User: The target is a C-type lysozyme inhibitor domain-containing protein from Lonsdalea. Where does this 66-residue minibinder sit on it?

Target sequence: MMKKSIILALVGGAALTACHSNDPAEFMVPGNEQMEVSKQMYVCDDGSKLGVMYYSNEPNHAALVNIPDKGKILMVNVPAASGARYVGNVYEWWTKGDNGTLKQVIEDKNIECHK

Starting binder: ESKEELEEKLEKIEILFSKQGEAENAELAKLAYYSLRDYKTPDEEAVIHGFSGILTILMIEYEENN

This is the structural model for those sequences.
């Protein structure tokens, strides 16, 4: 006489354990359309890896960039002549095709990264 | 709208979403606040415009929840 309703309650509770600490894809970028989230890993010329979460919900576009030794930096899309350019904190992230440039604007340092 | 005014509004909306248990929106507001507060680029108008867009959408979302 096992009751299936107990199992459903446990599943619901487990899903709400607030996993927000491990996955930035759990927060929403507001907008007027369907939100799209994509993850991309880049390998940079210094051997480091750069993880980027792209959020798009028209008219808003943002990138959550996991900067080595600094953590997650939220950047906003800004106008660019080509590709996509994101800025925030002391950083700029510019992407075009399979390539990206991470710029630290205080020290004027660039690192080239590739998919 | 000035950088300081936008920072204050992002702090306020973070608190409001936190009170509602809207952890995702609260986290977005918090990350936006820190990224705006510490930015140092000559693109100030474009950056403020971008973060203001995030705030505007968060304010609309808050109004729809209430």
């Amino acid at each position: 006489m096992m009751k299936k309703s107990i199992i459903l309650a446990l599943v619901g509770g487990a899903a709400l354990t607030a996993c927000h600490s491990n996955d930035p894809a759990e927060f929403m970028v507001p907008g007027n359309e369907q939100m799209e989230v994509s993850k991309q890993m880049y390998v940079c010329d210094d051997g480091s890896k750069l993880g980027v979460m792209y959020y798009s919900n028209e008219p808003n576009h943002a990138a959550l960039v996991n900067i080595p030794d600094k953590g997650k930096i939220l950047m906003v899309n800004v106008p660019a002549a080509s590709g996509a350019r994101y800025v925030g904190n002391v950083y700029e992230w510019w992407t075009k095709g399979d390539n990206g440039t991470l710029k630290q604007v205080i020290e004027d340092k660039n690192i080239e990264c590739h998919k | 709208e000035s950088k300081e005014e936008l920072e204050e509004k992002l702090e306020k909306i973070e608190i409001l979403f936190s009170k509602q248990g809207e952890a995702e929106n609260a986290e977005l507001a918090k990350l936006a606040y820190y990224s705006l507060r510490d930015y140092k680029t000559p693109d100030e108008e474009a950056v403020i415009h971008g973060f203001s867009g995030i705030l505007t959408i968060l304010m609309i979302e808050y109004e729809e929840n209430n």

Model: It lies across strands bearing target L74, V76 and V87, and reaches loops that include target F27, P30 and N89. The binder faces this largely nonpolar site with its second and third helices and the loop between them. All structures and binding changes here are computed predictions, not observations.

User: Each round makes replacements in the best design so far. What does binder F51A do?

Model: F51A is predicted to impair binding. F51, in the binder's third helix, rests against target V76. Alanine removes the ring, probably leaving that hydrophobic surface poorly covered, and the variant has no reliable pose.

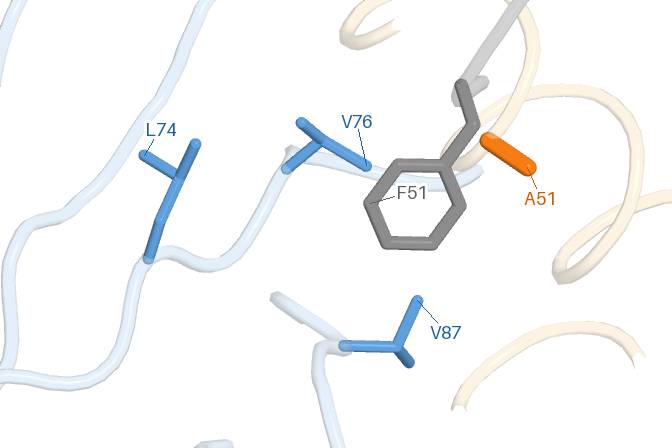
F51A near target L74, V76 and V87, with the old side chain gray, the new one orange and target residues blue. In every panel, a dashed line is a polar contact in that particular model; a bond that most other predictions lack is treated as absent in the text.

User: What about D38E+D43S?

Model: The pair ranks lower. Binder D38, in the second helix, touches target N89, while D43, in the following loop, forms a salt bridge with target R85 and sits near the like charge of target E92. One replacement lengthens an acid and the other removes a charge. Either could be responsible, and the new contacts are uncertain.

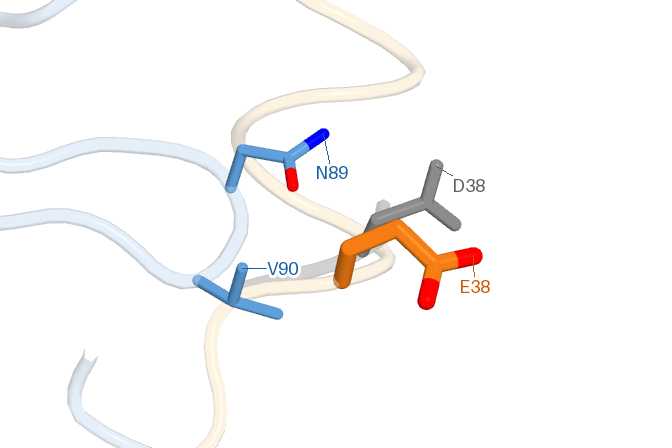
D38E beside target N89 and V90.

User: And F51N?

Model: Predicted affinity falls with F51N. The variant cannot be placed with confidence, but a small polar amide is presumably a poor substitute for a ring against nonpolar target V76.

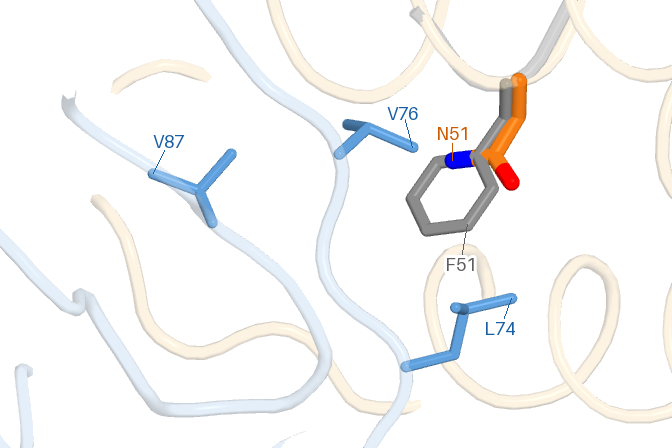
F51N laid onto the earlier pose, with target L74, V76 and V87.

User: How does I54V fare?

Model: I54V is predicted to bind worse. Binder I54, in the third helix, only grazes target N60, L74 and V76. Valine is one carbon smaller and may fall short of them, though no dependable pose confirms this.

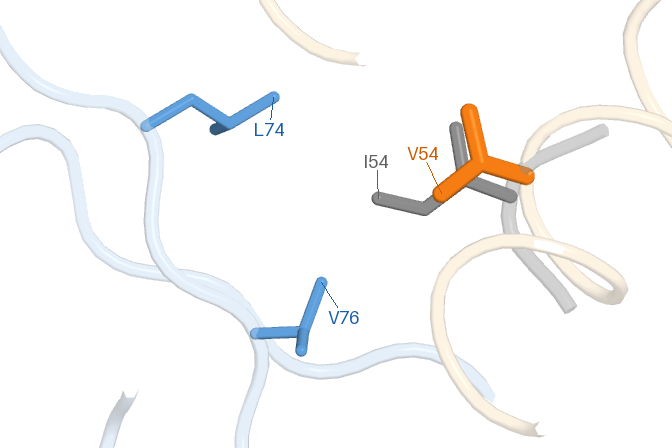
I54V near target L74 and V76.

User: What happens with E24Y+N25Y?

Model: Predicted binding is weaker. In the binder's second helix, E24 brushes target E26, F27 and M28, while N25 has no stable contact. Two bulky rings may fit poorly beside this target loop, but their placement is unresolved and their effects cannot be separated.

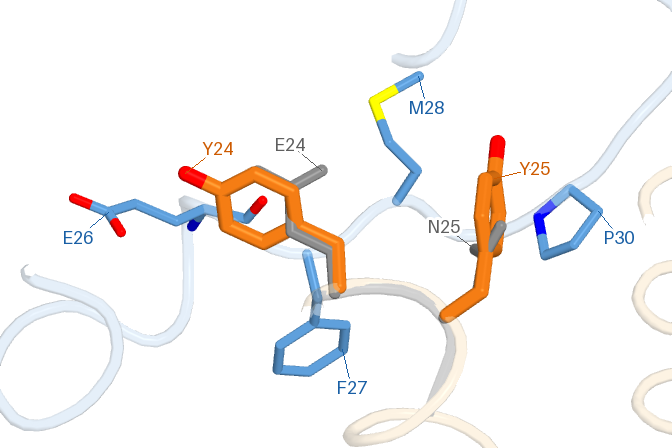
E24Y+N25Y laid onto the earlier pose, with target E26, F27, M28 and P30.

User: And D43R+I54L?

Model: This variant ranks lower. Arginine puts a positive charge where binder D43 pairs with positive target R85, although target E92 is also close. Leucine changes the branching at binder position 54, near target L74 and V76. Without a trustworthy pose, neither can be singled out.

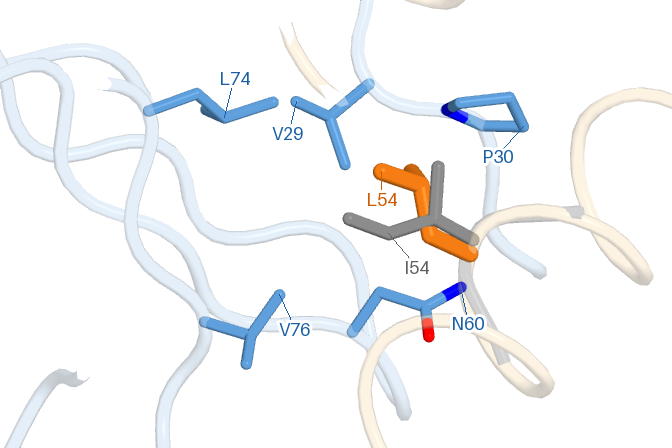
I54L laid onto the earlier pose, with target V29, P30, N60, L74 and V76.

User: What does F51T do?

Model: F51T is predicted to impair binding. Threonine is short and partly polar, so it probably cannot cover target V76 as phenylalanine does. Its own contacts are uncertain.

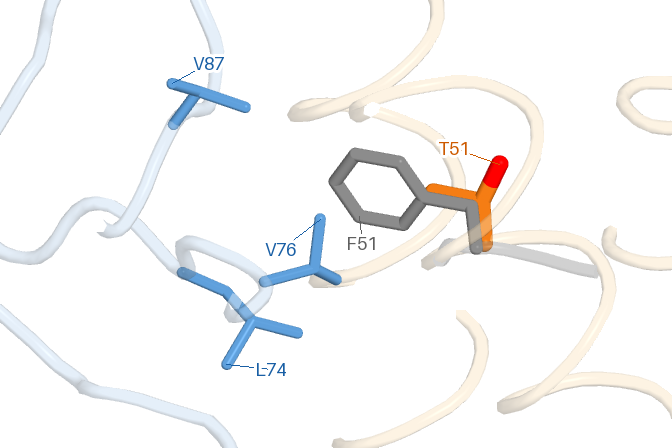
F51T laid onto the earlier pose, with target L74, V76 and V87.

User: How about E22N+D38N?

Model: Predicted affinity rises sharply, and this becomes the best design so far. Binder position 22, in a loop, has no lasting target contact before or after, and N38 lies against target N89 just as D38 does. The contacts therefore do not explain the gain. A neutral amide may be easier to bury there than an acid, but the credit belongs to the pair.

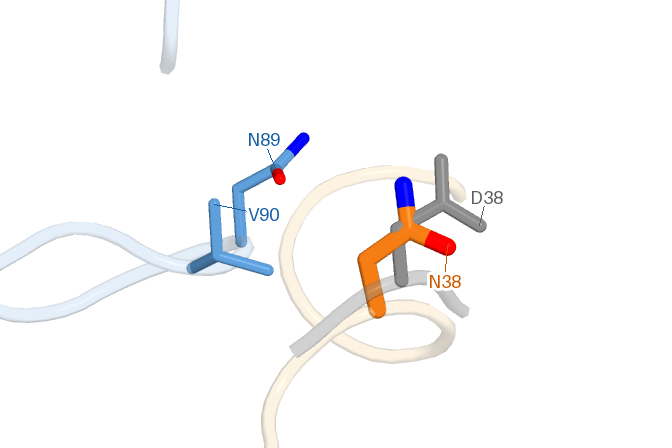
D38N beside target N89 and V90.

User: With that pair carried forward, what does F51A do?

Model: F51A is predicted to bind far worse. The ring that meets target V76 is gone, and again no reliable pose emerges. The two new asparagines apparently cannot make up for it.

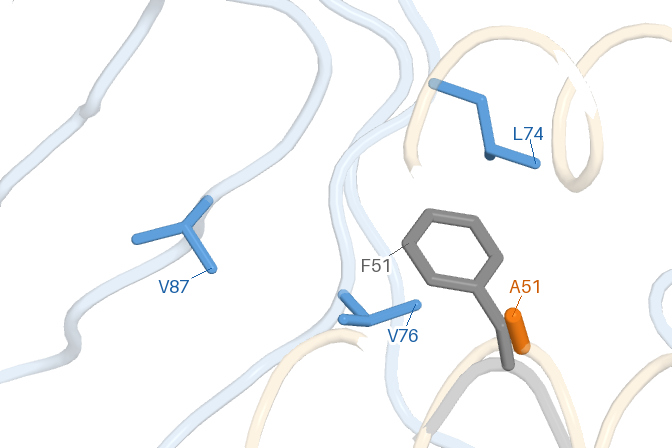
F51A laid onto the earlier pose, with target L74, V76 and V87.

User: And N38G?

Model: N38G ranks far lower. Where asparagine presses against target N89, glycine only skims target N89 and V90, and binder L28 also loses its packing against target L74. This suggests the side chain itself matters, though glycine could also loosen the helix.

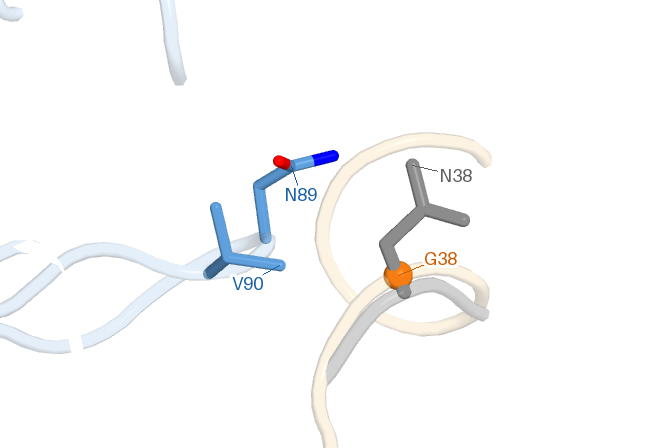
N38G beside target N89 and V90.

User: What about S35N?

Model: Predicted binding is much weaker with S35N. Binder S35, in the second helix, hydrogen-bonds to the backbone of target L74, nestles against target G88 and shares a backbone-to-backbone hydrogen bond with target N89. The variant's pose is uncertain, but asparagine is plausibly too large for a spot so near the target's main chain.

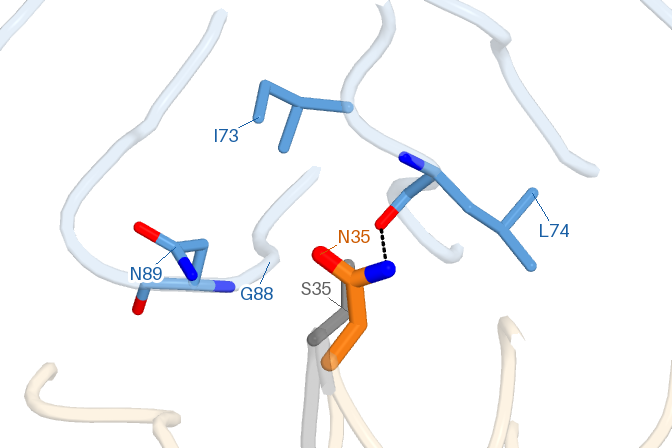
S35N with target I73, L74, G88 and N89.

User: How does A23P+I60K fare?

Model: It is predicted to improve binding, and both replacements are kept. Binder position 23 has no stable target contact either way. In the third helix, I60 has none either, while K60 lightly touches target N32. Proline may steady the beginning of the second helix, and lysine may suit an exposed position, but neither is tested alone. Elsewhere, binder K40 gains packing against target V105, and binder V47 loses it against target V87.

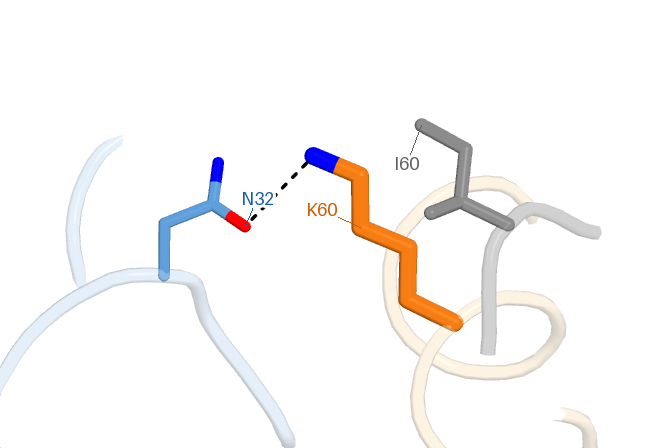
I60K near target N32.

User: What happens with L31Q+N38H?

Model: Predicted affinity falls steeply. Binder L31, in the second helix, grazes target L64, K72 and L74, and binder N38 meets target N89. Glutamine brings polarity to a mostly greasy patch, while histidine is bulkier than asparagine. Either might disturb the fit, and no dependable pose distinguishes them.

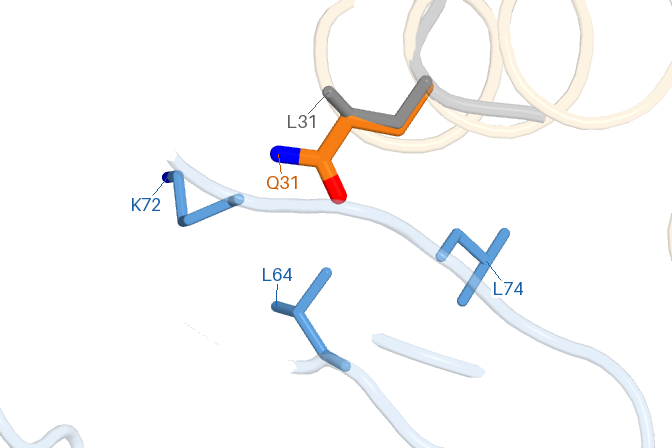
L31Q laid onto the earlier pose, with target L64, K72 and L74.

User: And E61G?

Model: E61G ranks higher and is carried forward. Binder E61, in the third helix, brushes target E26 and P30, whereas glycine makes no lasting contact, and the pose shifts. Removing an acid near target E26 may ease repulsion, or the smaller residue may let the binder settle differently.

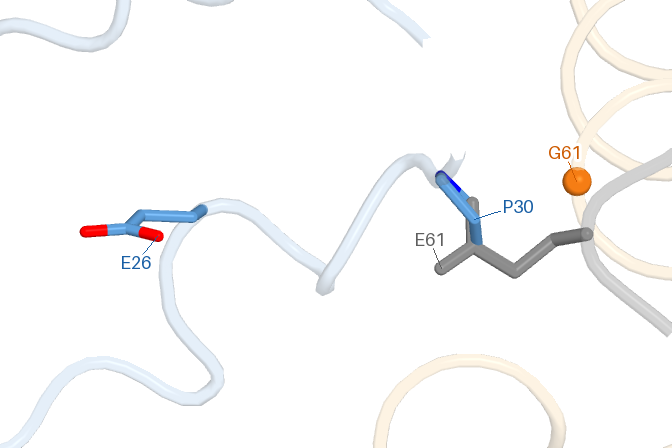
E61G near target E26 and P30.

User: What does L28E do?

Model: L28E is predicted to impair binding severely. Binder L28, in the second helix, lies against the ring of target F27. Glutamate offers a charge in place of that hydrophobic partner, which is likely costly to bury, and the variant cannot be placed reliably.

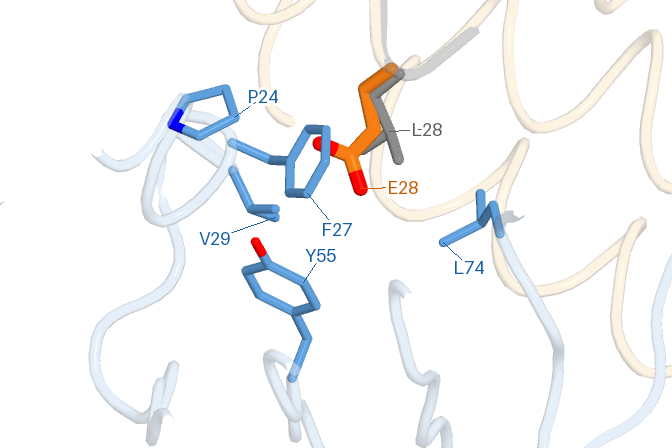
L28E laid onto the earlier pose, with target P24, F27, V29, Y55 and L74.

User: How about F51I?

Model: Predicted binding is far weaker with F51I. Isoleucine still meets target V76, but the binder shifts. Its L28 and L31 gain packing against target P30 and L74 respectively, while its T41 loses packing against target V87 and its D43 approaches the like charge of target E92. Hydrophobicity alone seems insufficient at position 51.

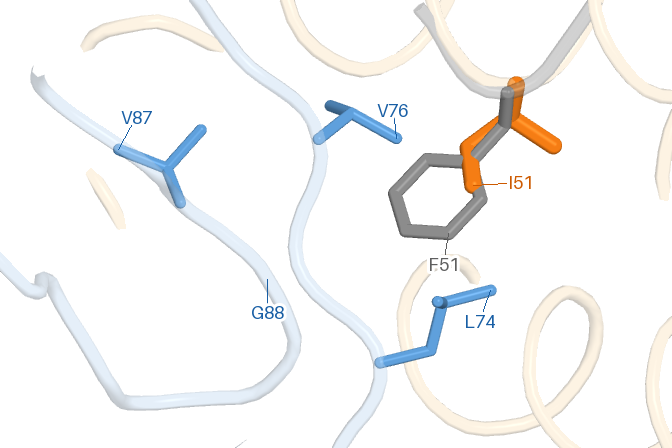
F51I with target L74, V76, V87 and G88.

User: And E64F?

Model: Predicted affinity is about the same, so E64F is not kept. The pose shifts, but neither glutamate nor phenylalanine holds a target contact from this spot near the end of the binder's third helix, which may be why the choice matters little.

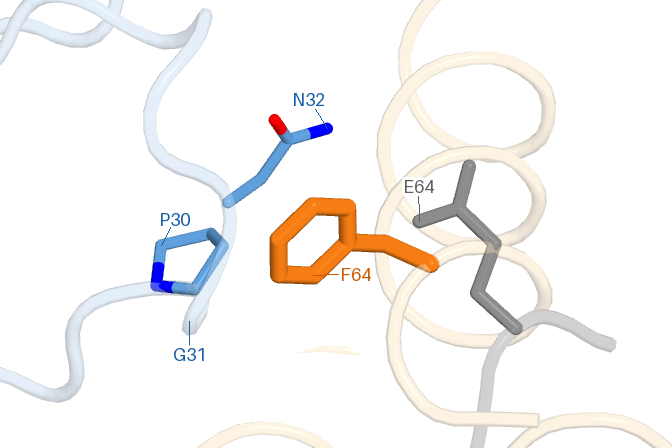
E64F with target P30, G31 and N32.

User: What about A32E+K60M?

Model: The pair is predicted to bind much worse. Binder A32, in the second helix, just reaches target L74, and binder K60 now skims target P30. Glutamate could crowd a charge against that leucine, while methionine removes a charge at the interface's edge. The new contacts are uncertain, and neither effect is isolated.

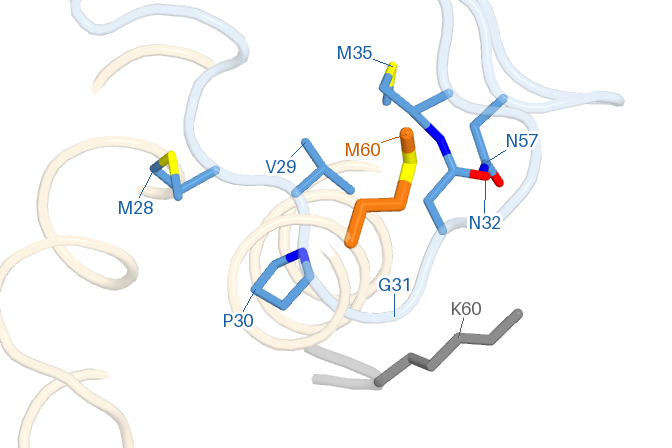
K60M laid onto the earlier pose, with target M28, V29, P30, G31, N32, M35 and N57.

User: How does F51L fare?

Model: F51L ranks far lower. Leucine keeps the contact with target V76, yet the pose moves: binder L31 gains packing against target L74, and binder T41 loses it against target V87. As with isoleucine, this suggests that phenylalanine's larger, flat ring helps seat the binder.

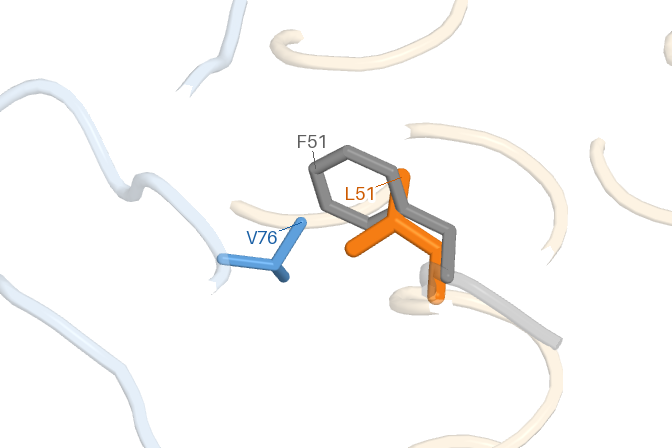
F51L beside target V76, with the old binder laid onto the new pose.

User: Which design ranks highest overall?

Model: The one carrying E22N+A23P+D38N+I60K+E61G. It is predicted to bind far better than the start, and its interface is modelled with confidence.

Its sequence: ESKEELEEKLEKIEILFSKQGNPENAELAKLAYYSLRNYKTPDEEAVIHGFSGILTILMKGYEENN

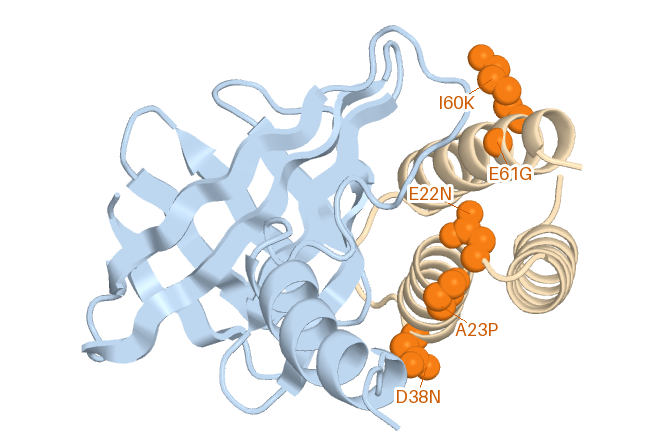
The whole final complex, with the target pale blue, the binder pale orange and side chains that differ from the start as orange spheres.

User: What does this target want from a binder?

Model: The predictions favor a closely fitted hydrophobic center, with binder F51 and I54 against target V76 and binder L28 against target F27. Binder A46 extends it to target V78, and binder I57 to target V29, N57 and N60.

Beside that center, they favor compact, neutral polar residues: binder S35 bonding to the backbone of target L74 and N89, and binder N38 against target N89. In the final model, binder K40 also bonds backbone to backbone with target N89 and lies against target V90 and I106, while binder T41 meets target V87. At the other end, binder N25 bonds to the backbone of target F27, and binder E27 forms a salt bridge with target K72. Around the binder's edges, glycine is preferred to glutamate at 61, while N22, P23 and K60 are supported only within their pairs.

The predictions argue against smaller or polar substitutes for binder F51, an acid at 28, a larger side chain at 35, glycine at 38 and shortening I54.